# Reading an antibody interface with a prophage protein

Our starting design is an antibody Fv that sits on a mostly helical surface of a prophage protein from Enterobacteriaceae.

Target: MNENEQVQPEEIHEAIGLAATYLMNSRLPIKADNLVMVLRAQEVMATCSRQRSVLEATRQYLIQRRKKPL

Starting design: VH: QITLKESGPTLVKPTQTLTLTCTFSGFSLSKPGVEVSWIRQPPGKALEWLASILVGNVKLYNPSLKSRLTVTKDTSKNQVVLTMTNMDPVDTATYYCARIRWTYLDYWGQGTLVTVSS VL: DIQMTQSPSSLSTSVGDRVTITCRASQDIDEFLAWYQQKPGKAPKLLIYDADSLESGVASRFSGSGSGTDFTFTISSLQPEDVATYFCQQTFSLLGTFGQGTKLEIK

Co-folded model of the target and the binder:
Amino acid sequence: MNENEQVQPEEIHEAIGLAATYLMNSRLPIKADNLVMVLRAQEVMATCSRQRSVLEATRQYLIQRRKKPL
Amino acid sequence: QITLKESGPTLVKPTQTLTLTCTFSGFSLSKPGVEVSWIRQPPGKALEWLASILVGNVKLYNPSLKSRLTVTKDTSKNQVVLTMTNMDPVDTATYYCARIRWTYLDYWGQGTLVTVSS
Amino acid sequence: DIQMTQSPSSLSTSVGDRVTITCRASQDIDEFLAWYQQKPGKAPKLLIYDADSLESGVASRFSGSGSGTDFTFTISSLQPEDVATYFCQQTFSLLGTFGQGTKLEIK
Repeated sequence: MNENEQVQPEEIHEAIGLAATYLMNSRLPIKADNLVMVLRAQEVMATCSRQRSVLEATRQYLIQRRKKPL
Repeated sequence: QITLKESGPTLVKPTQTLTLTCTFSGFSLSKPGVEVSWIRQPPGKALEWLASILVGNVKLYNPSLKSRLTVTKDTSKNQVVLTMTNMDPVDTATYYCARIRWTYLDYWGQGTLVTVSS
Repeated sequence: DIQMTQSPSSLSTSVGDRVTITCRASQDIDEFLAWYQQKPGKAPKLLIYDADSLESGVASRFSGSGSGTDFTFTISSLQPEDVATYFCQQTFSLLGTFGQGTKLEIK
């Protein structure tokens, strides 16, 4: 069950980890602004609808967290 | 002192290709993480997003215009170039380039009016 | 695609008055909305991001509020230099869309 299921927390955490790895390799600071920047570019490049949904949910999750106290 | 400036033709005939250049001052396009958008505004109408160059040189295009648009970055000249094919009078608009910060556009060029008429 | 509907289309009021402009999104966009000011012959300028956060260097008389589908932009006391067109933009999706604008004039 892929495209119709809610994005799970472990999928979000995995996407954040991959974006953080990209930032480390690009010598950019790991922070919310840069994570969202990478996730947005990855969402554009996504080849399947499930991956795109996970990346979208992850990007939106981080945008919410930046605005709201953790 | 961060500035953006659009340049290119102000009059284009129908069917011709428009090429616009955005020149950046006060920051470098070669730095990692710099992202840029092109936006247009037909006279008296809403702003319309056209294209973006995202991190990793990933290009994002407005789907309704995607077949007509190309955006490229020339870091040696600190420029971003927009090409739009098959121009039509409905494409008459002021064209802006802008820098993306977070999810919004924090620095805009002054814009250049492009009129499409025969 | 997410439609943004602004109201009013134009507004004429007096210096010192409170000004309220609204945007409605065609779907829930959380708090992902920006407000821009565009003076005649000039480029847009970012005033408010994330619905209610004031951009650095922007006067405190400008404010924003709302979440979900209904958003409000407020000028607490209109100044002569505030004559402009004001636009909202949803920043929820990759394809940010803009409201049609509200032209603000002084009586």

Every structure and binding effect here is computed, not measured. Binder residues are labelled heavy or light and numbered sequentially along each chain; unlabelled residues are the target's.

Heavy CDR-H2 covers Met37, Arg40, Ala41, Val44 and Met45. Heavy Glu35 pairs with Arg40, while heavy Trp102 rests against Asp33, Val36, Ile63 and Arg66. The light chain meets Arg59, Gln60 and Ile63 and offers aspartates to Arg66 and Lys67. We compare each mutant with the reference, the best design so far.

## 1. Heavy L54I and G56A, light D50G

Heavy Leu54 contacts Arg40 and Ala41, heavy Gly56 grazes Tyr22, and light Asp50 engages Arg66 and Lys67. True or false: these changes would favor binding?

False; predicted binding falls sharply, and no reliable pose emerges. Losing the salt bridge from light Asp50 to Arg66 may contribute.

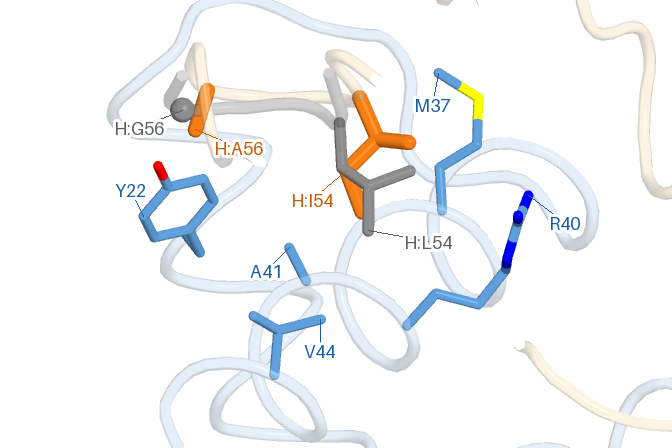
Heavy L54I and G56A near Tyr22, Arg40 and Ala41, with old side chains gray, new ones orange and target residues blue. The close-ups each come from a single predicted structure, whose polar contacts are dashed; the text goes by what most predictions agree on, which may be fewer bonds.

## 2. Heavy G33V, L54F and R101H

Heavy Gly33 skims Leu28 and Met37, heavy Leu54 meets Arg40 and Ala41, and heavy Arg101 has no lasting contact. Would this mutant bind better or worse?

Far better, by prediction, so it becomes the reference. Heavy Phe54 lies against Arg40 and Val44, heavy Val33 brushes Met37, and heavy His101 brushes Asp33. Light Phe32 gains Gln60, and light Tyr49 gains Arg66. The new phenyl ring may cover the helix better, though no change is tested alone.

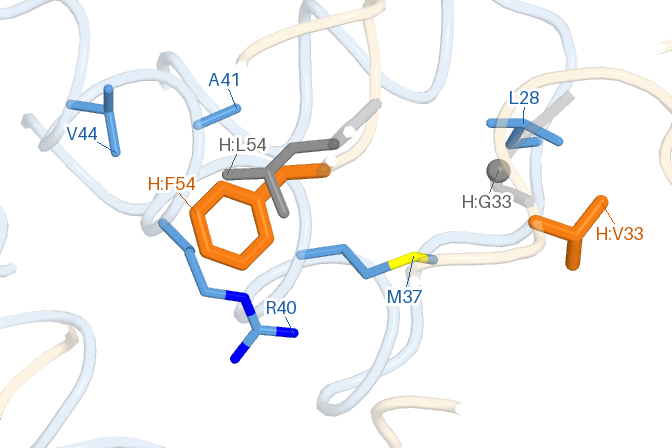
Heavy L54F and G33V beside Leu28, Met37, Arg40 and Val44.

## 3. Heavy F54Y, V58M and K59R

Heavy Phe54 covers Arg40 and Val44, heavy Val58 fits against Ala41, Val44 and Met45, and heavy Lys59 grazes Val44. Is this mutant likely to gain or lose affinity?

It is predicted to lose a great deal, and cannot be placed confidently. Perhaps an added hydroxyl or a longer side chain crowds this nonpolar patch.

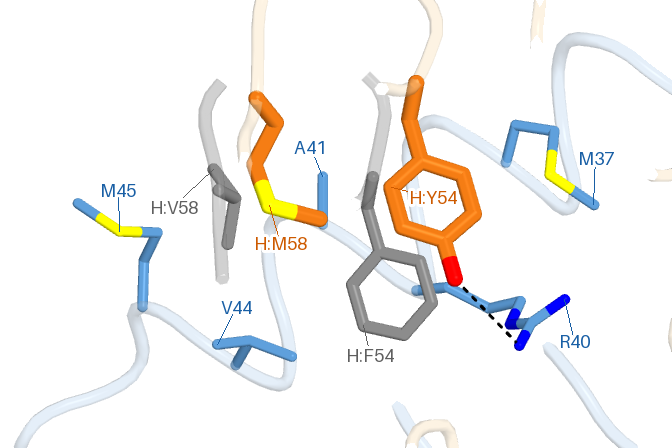
Heavy V58M and F54Y beside Arg40, Ala41, Val44 and Met45.

## 4. Heavy G56P, light E31R and L94V

Heavy Gly56 skims Tyr22, light Glu31 skims Gln64 and Lys67, and light Leu94 contacts Arg40, Glu43 and Arg59. Is binding worse or better?

Neither, in the model, and the reference stays. Light Val94 keeps Arg40 and Glu43, while light Arg31 sits near the like-charged Lys67. Heavy Val55 leaves Met37, and backbone hydrogen bonds from heavy Trp102 and light Asp50 disappear. Gains, including a hydrogen bond from heavy His101 to Asp33, may compensate.

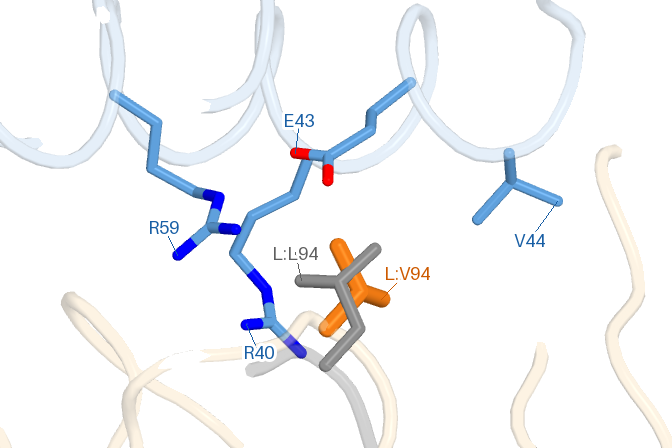
Light L94V among Arg40, Glu43 and Arg59.

## 5. Heavy F54T and V55A, light D52E

Heavy Phe54 rests on Arg40 and Val44, heavy Val55 touches Met37, and light Asp52 pairs with Lys67. Do these changes improve binding?

No, computed binding is much weaker, with no dependable pose. Shrinking two neighbouring side chains plausibly removes too much hydrophobic contact.

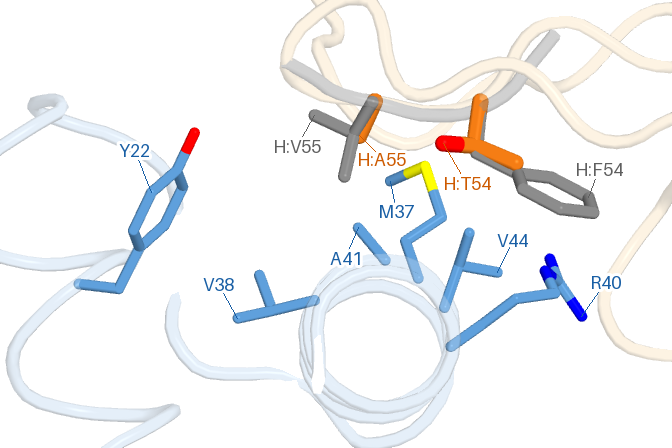
Heavy V55A and F54T, overlaid on the reference pose near Met37, Arg40 and Val44.

## 6. Heavy V33Y, F54L and Y104N

Heavy Val33 brushes Met37, heavy Phe54 covers Arg40 and Val44, and heavy Tyr104 hydrogen-bonds to Arg66. True or false: this mutant would bind better than the reference?

False; predicted binding is about the same, so nothing carries forward. Heavy Tyr33 settles against Leu28 and Met37, heavy Leu54 returns to Arg40 and Ala41, and heavy Asn104 hardly reaches Arg66. The added packing may offset the lost hydrogen bond. In this company, leucine serves at heavy position 54.

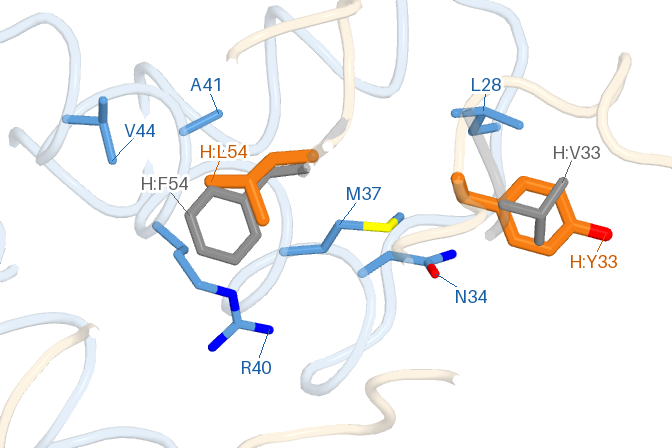
Heavy F54L and V33Y beside Leu28, Met37, Arg40 and Ala41.

## 7. Heavy F54R, light Y49F and S53T

Heavy Phe54 meets Arg40 and Val44, light Tyr49 leans on Arg66, and light Ser53 grazes Lys67. Would binding be better or worse afterwards?

Far worse, the model suggests, and the pose is uncertain. An arginine beside Arg40 probably trades good packing for repulsion.

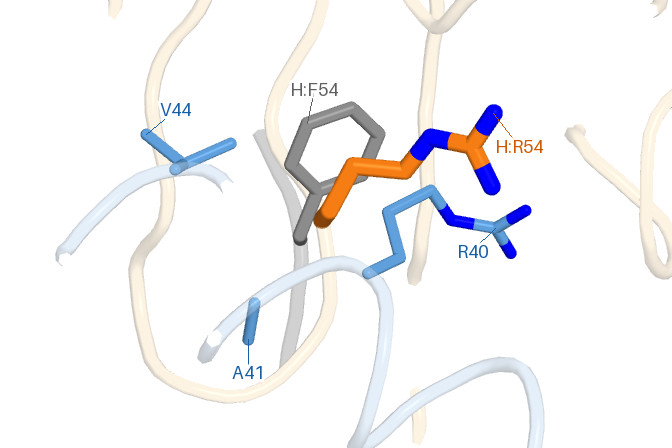
Heavy F54R, overlaid on the reference pose near Arg40, Ala41 and Val44.

## 8. Heavy F54R and I100R, light D30R

Heavy Phe54 covers Arg40 and Val44, heavy Ile100 just reaches Arg40, and light Asp30 skims Gln64. Should we expect affinity to rise or fall?

It is expected to fall steeply. There is no trustworthy pose to inspect, but three added arginines seem ill suited to an already basic surface.

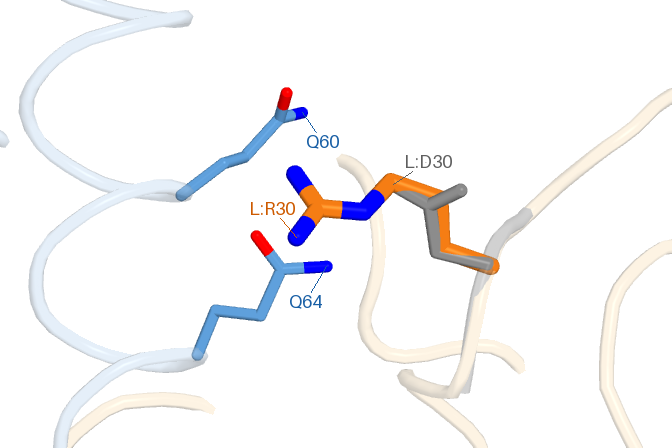
Light D30R, overlaid on the reference pose near Gln60 and Gln64.

## 9. Heavy I100L, light D52K and L94N

Heavy Ile100 grazes Arg40, light Asp52 pairs with Lys67, and light Leu94 contacts Arg40, Glu43 and Arg59. Is binding worse or better with these changes?

Worse, as modelled. Heavy Leu100 presses against Arg40, and light Asn94 hydrogen-bonds to Glu43 and Arg59. However, light Lys52 finds no steady partner, and Arg66 loses its packing with light Tyr49 and its salt bridge with light Asp50. The charge reversal may unsettle this corner.

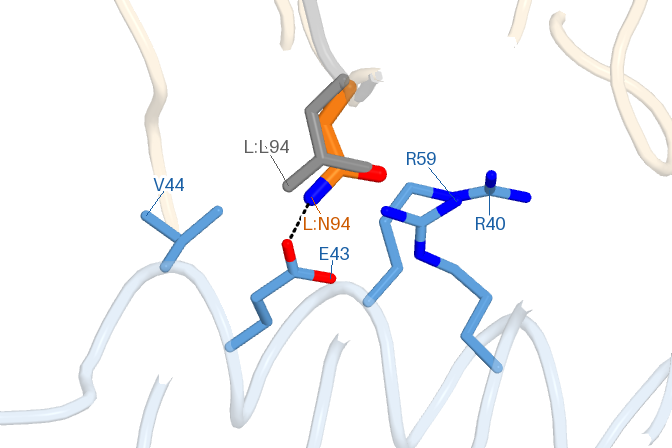
Light L94N among Arg40, Glu43 and Arg59.

## 10. Heavy V55G and Y104D, light D52P

Heavy Val55 touches Met37, heavy Tyr104 hydrogen-bonds to Arg66, and light Asp52 pairs with Lys67. Does this mutant bind better?

No, it is predicted to bind far worse and has no convincing placement. Glycine and proline could alter loop shape as well as remove contacts; the new aspartate's effect cannot be separated out.

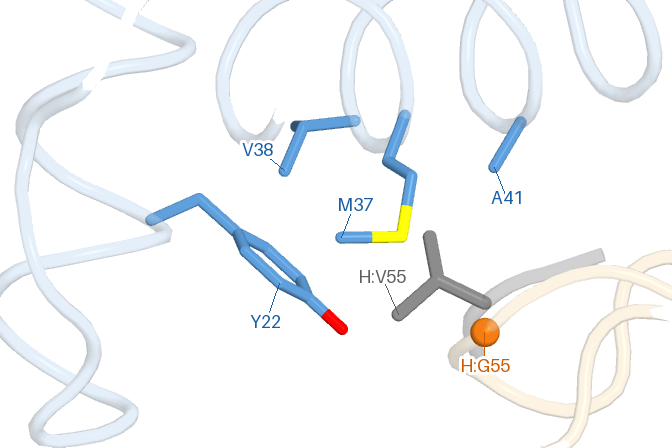
Heavy V55G, overlaid on the reference pose near Tyr22 and Met37.

## 11. Heavy F54D and W102D, light F32L

Heavy Phe54 covers Arg40 and Val44; heavy Trp102 spans Ala32, Asp33, Val36, Ile63 and Arg66; light Phe32 meets Gln60 and Ile63. True or false: these changes would favor binding?

False; computed binding drops greatly. The pose shifts, heavy Asp54 pairs with Arg40, heavy Asp102 pairs with Arg66, and light Leu32 exchanges Ile63 for Gln64. Heavy Val55 and heavy Val58 lose Met37 and Met45, respectively. The new salt bridges apparently cannot replace broad aromatic packing.

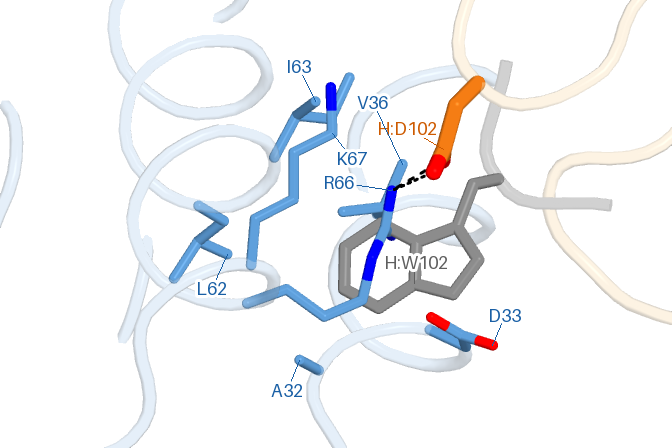
Heavy W102D among Asp33, Val36, Ile63, Arg66 and Lys67.

## 12. Heavy E35L, light Y49E and T91A

Heavy Glu35 touches Met37 and pairs with Arg40, light Tyr49 leans on Arg66, and light Thr91 skims Arg59. Is a gain or a loss of affinity more likely?

A loss is predicted. Heavy Leu35 keeps Met37 but cannot form the salt bridge to Arg40, while light Glu49 gains one to Arg66. The same two backbone hydrogen bonds vanish as in mutant 4, where predicted binding holds, so the missing charge pair is the likelier cause.

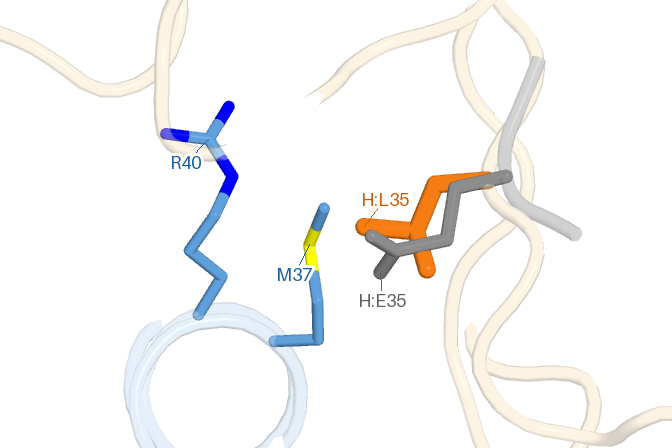
Heavy E35L beside Met37 and Arg40.

## 13. Heavy T103R, light D30T and D52L

Heavy Thr103 grazes Arg40 and Ile63, light Asp30 skims Gln64, and light Asp52 pairs with Lys67. Is this mutant's binding worse or better?

Much worse, by computation, with the pose unresolved. Removing two acids and adding an arginine probably spoils the charge match.

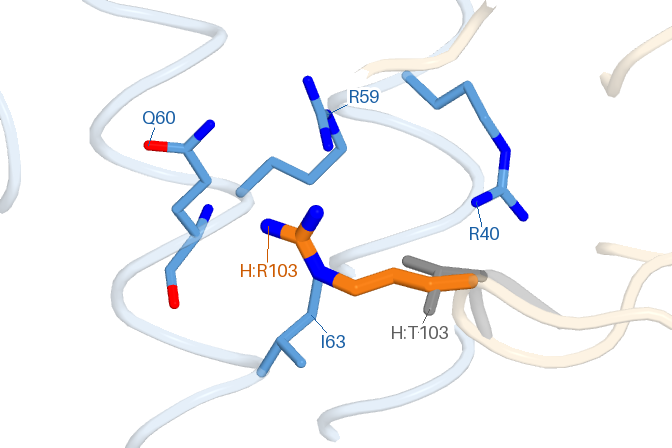
Heavy T103R, overlaid on the reference pose near Arg40, Arg59 and Ile63.

## 14. Heavy G56P, light F92L and S93P

Heavy Gly56 brushes Tyr22. Light Phe92 rests on Gln60, with backbone hydrogen bonds to Arg59 and Gln60, while light Ser93 has no steady partner. Do these changes strengthen binding?

No, modelled binding weakens greatly, leaving no clear pose. Mutant 4 tolerates heavy G56P, so suspicion falls on the light changes, which may distort the hydrogen-bonding backbone of CDR-L3.

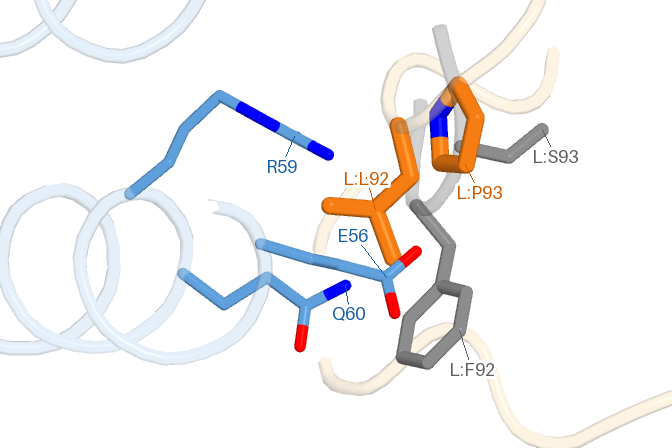
Light F92L and S93P, overlaid on the reference pose near Glu56, Arg59 and Gln60.

## 15. Heavy H101E, light E31Q and L94R

Heavy His101 grazes Asp33, light Glu31 skims Gln64 and Lys67, and light Leu94 lies among Arg40, Glu43 and Arg59. True or false: this combination would favor binding?

False; the prediction strongly disfavors it and offers no reliable pose. Like charges may clash twice: heavy Glu101 with Asp33, and light Arg94 with Arg40 and Arg59.

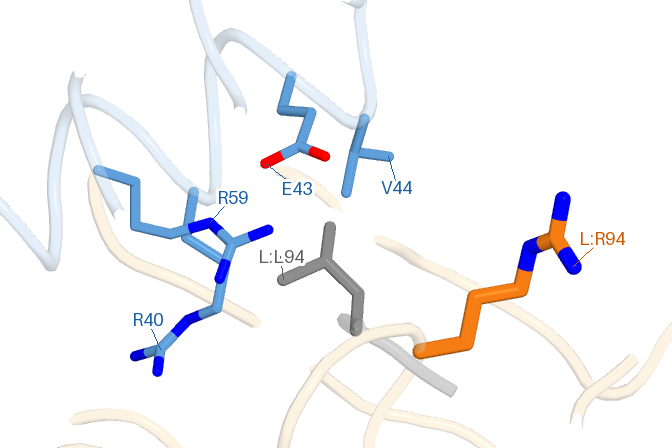
Light L94R among Arg40, Glu43 and Arg59.

## 16. Heavy E35V, light E31W and L94D

Heavy Glu35 engages Met37 and Arg40, light Glu31 brushes Gln64 and Lys67, and light Leu94 contacts Arg40, Glu43 and Arg59. Would this mutant bind better or worse?

Far worse, according to the model, which cannot place it securely. Heavy position 35 again loses its charge, and light Asp94 may sacrifice packing while repelling Glu43.

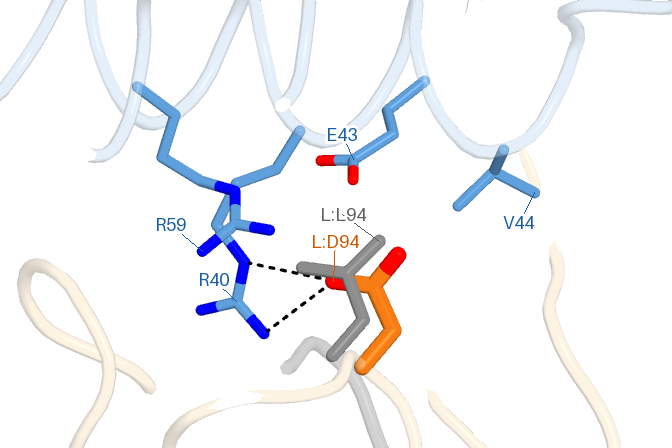
Light L94D among Arg40, Glu43 and Arg59.

## 17. Heavy K31T and Y104E, light F92Y

Heavy Lys31 has no lasting contact, heavy Tyr104 hydrogen-bonds to Arg66, and light Phe92 engages Arg59 and Gln60. Is this mutant likely to gain or lose affinity?

A large gain is predicted, and it becomes the reference. Heavy Glu104 forms a salt bridge with Arg66, light Tyr92 preserves the packing and backbone hydrogen bonds, and heavy Thr31 remains without a partner. The new charge pair and a less positive binder plausibly help, though the three changes share the credit.

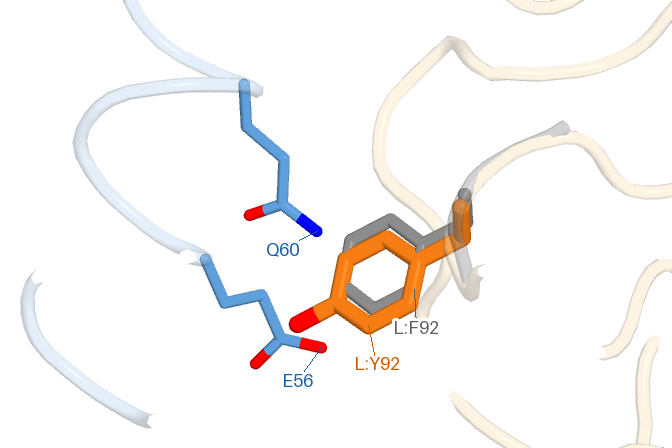
Light F92Y beside Glu56 and Gln60.

## 18. Heavy V33Y, W102E and E104Y

Heavy Val33 now contacts Leu28 and Met37, heavy Trp102 spans Ala32, Asp33, Val36, Ile63 and Arg66, and heavy Glu104 pairs with Arg66. Is binding worse or better?

Far worse, by prediction, with no settled pose. Mutant 6 tolerates heavy V33Y, so losing the tryptophan's broad surface and the salt bridge is the likelier explanation.

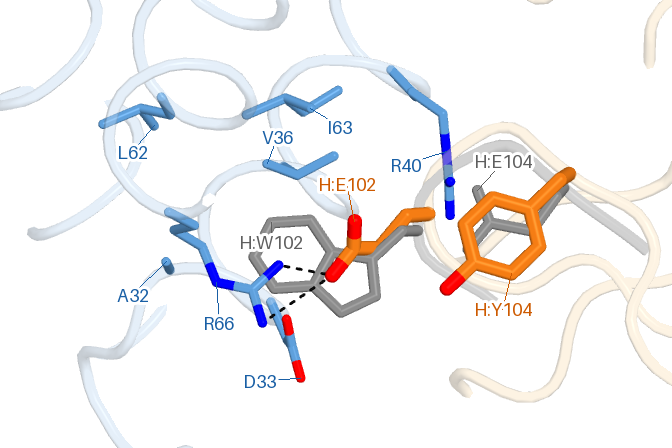
Heavy W102E and E104Y near Asp33, Val36, Ile63 and Arg66.

## What this target wants

The best design overall is mutant 17, predicted to bind far better than the start. It carries heavy G33V, L54F and R101H from mutant 2, plus heavy K31T, heavy Y104E and light F92Y.

Final design: VH: QITLKESGPTLVKPTQTLTLTCTFSGFSLSTPVVEVSWIRQPPGKALEWLASIFVGNVKLYNPSLKSRLTVTKDTSKNQVVLTMTNMDPVDTATYYCARIHWTELDYWGQGTLVTVSS VL: DIQMTQSPSSLSTSVGDRVTITCRASQDIDEFLAWYQQKPGKAPKLLIYDADSLESGVASRFSGSGSGTDFTFTISSLQPEDVATYFCQQTYSLLGTFGQGTKLEIK

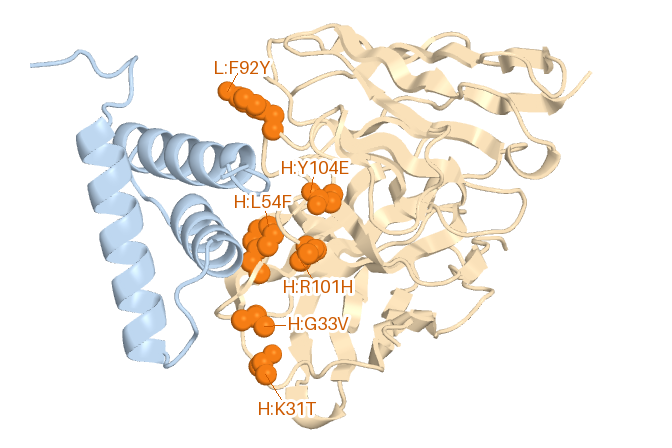
The final complex, with the target pale blue, the binder pale orange and side chains that differ from the start as orange spheres.

The predictions favor hydrophobic packing supported by well-placed acids, although grouped changes leave each position's role an inference. Heavy position 102 suits tryptophan, spanning Val36 and Ile63. Heavy position 54 suits phenylalanine, or leucine in some settings, with valines at heavy 55 and 58 covering Met37 and Val44. On the light chain, the favored arrangement has aromatics at 32, 49 and 92 and leucine or valine at 94.

For charge, the predictions favor heavy Glu35 facing Arg40, with heavy Glu104 and light Asp50 facing Arg66. They disfavor adding positive charge near Arg40 or Arg59, trading the central aromatic rings for acids, and placing polar side chains at heavy 54. Glycine at heavy 55 and proline at light 52 or 93 also merit caution.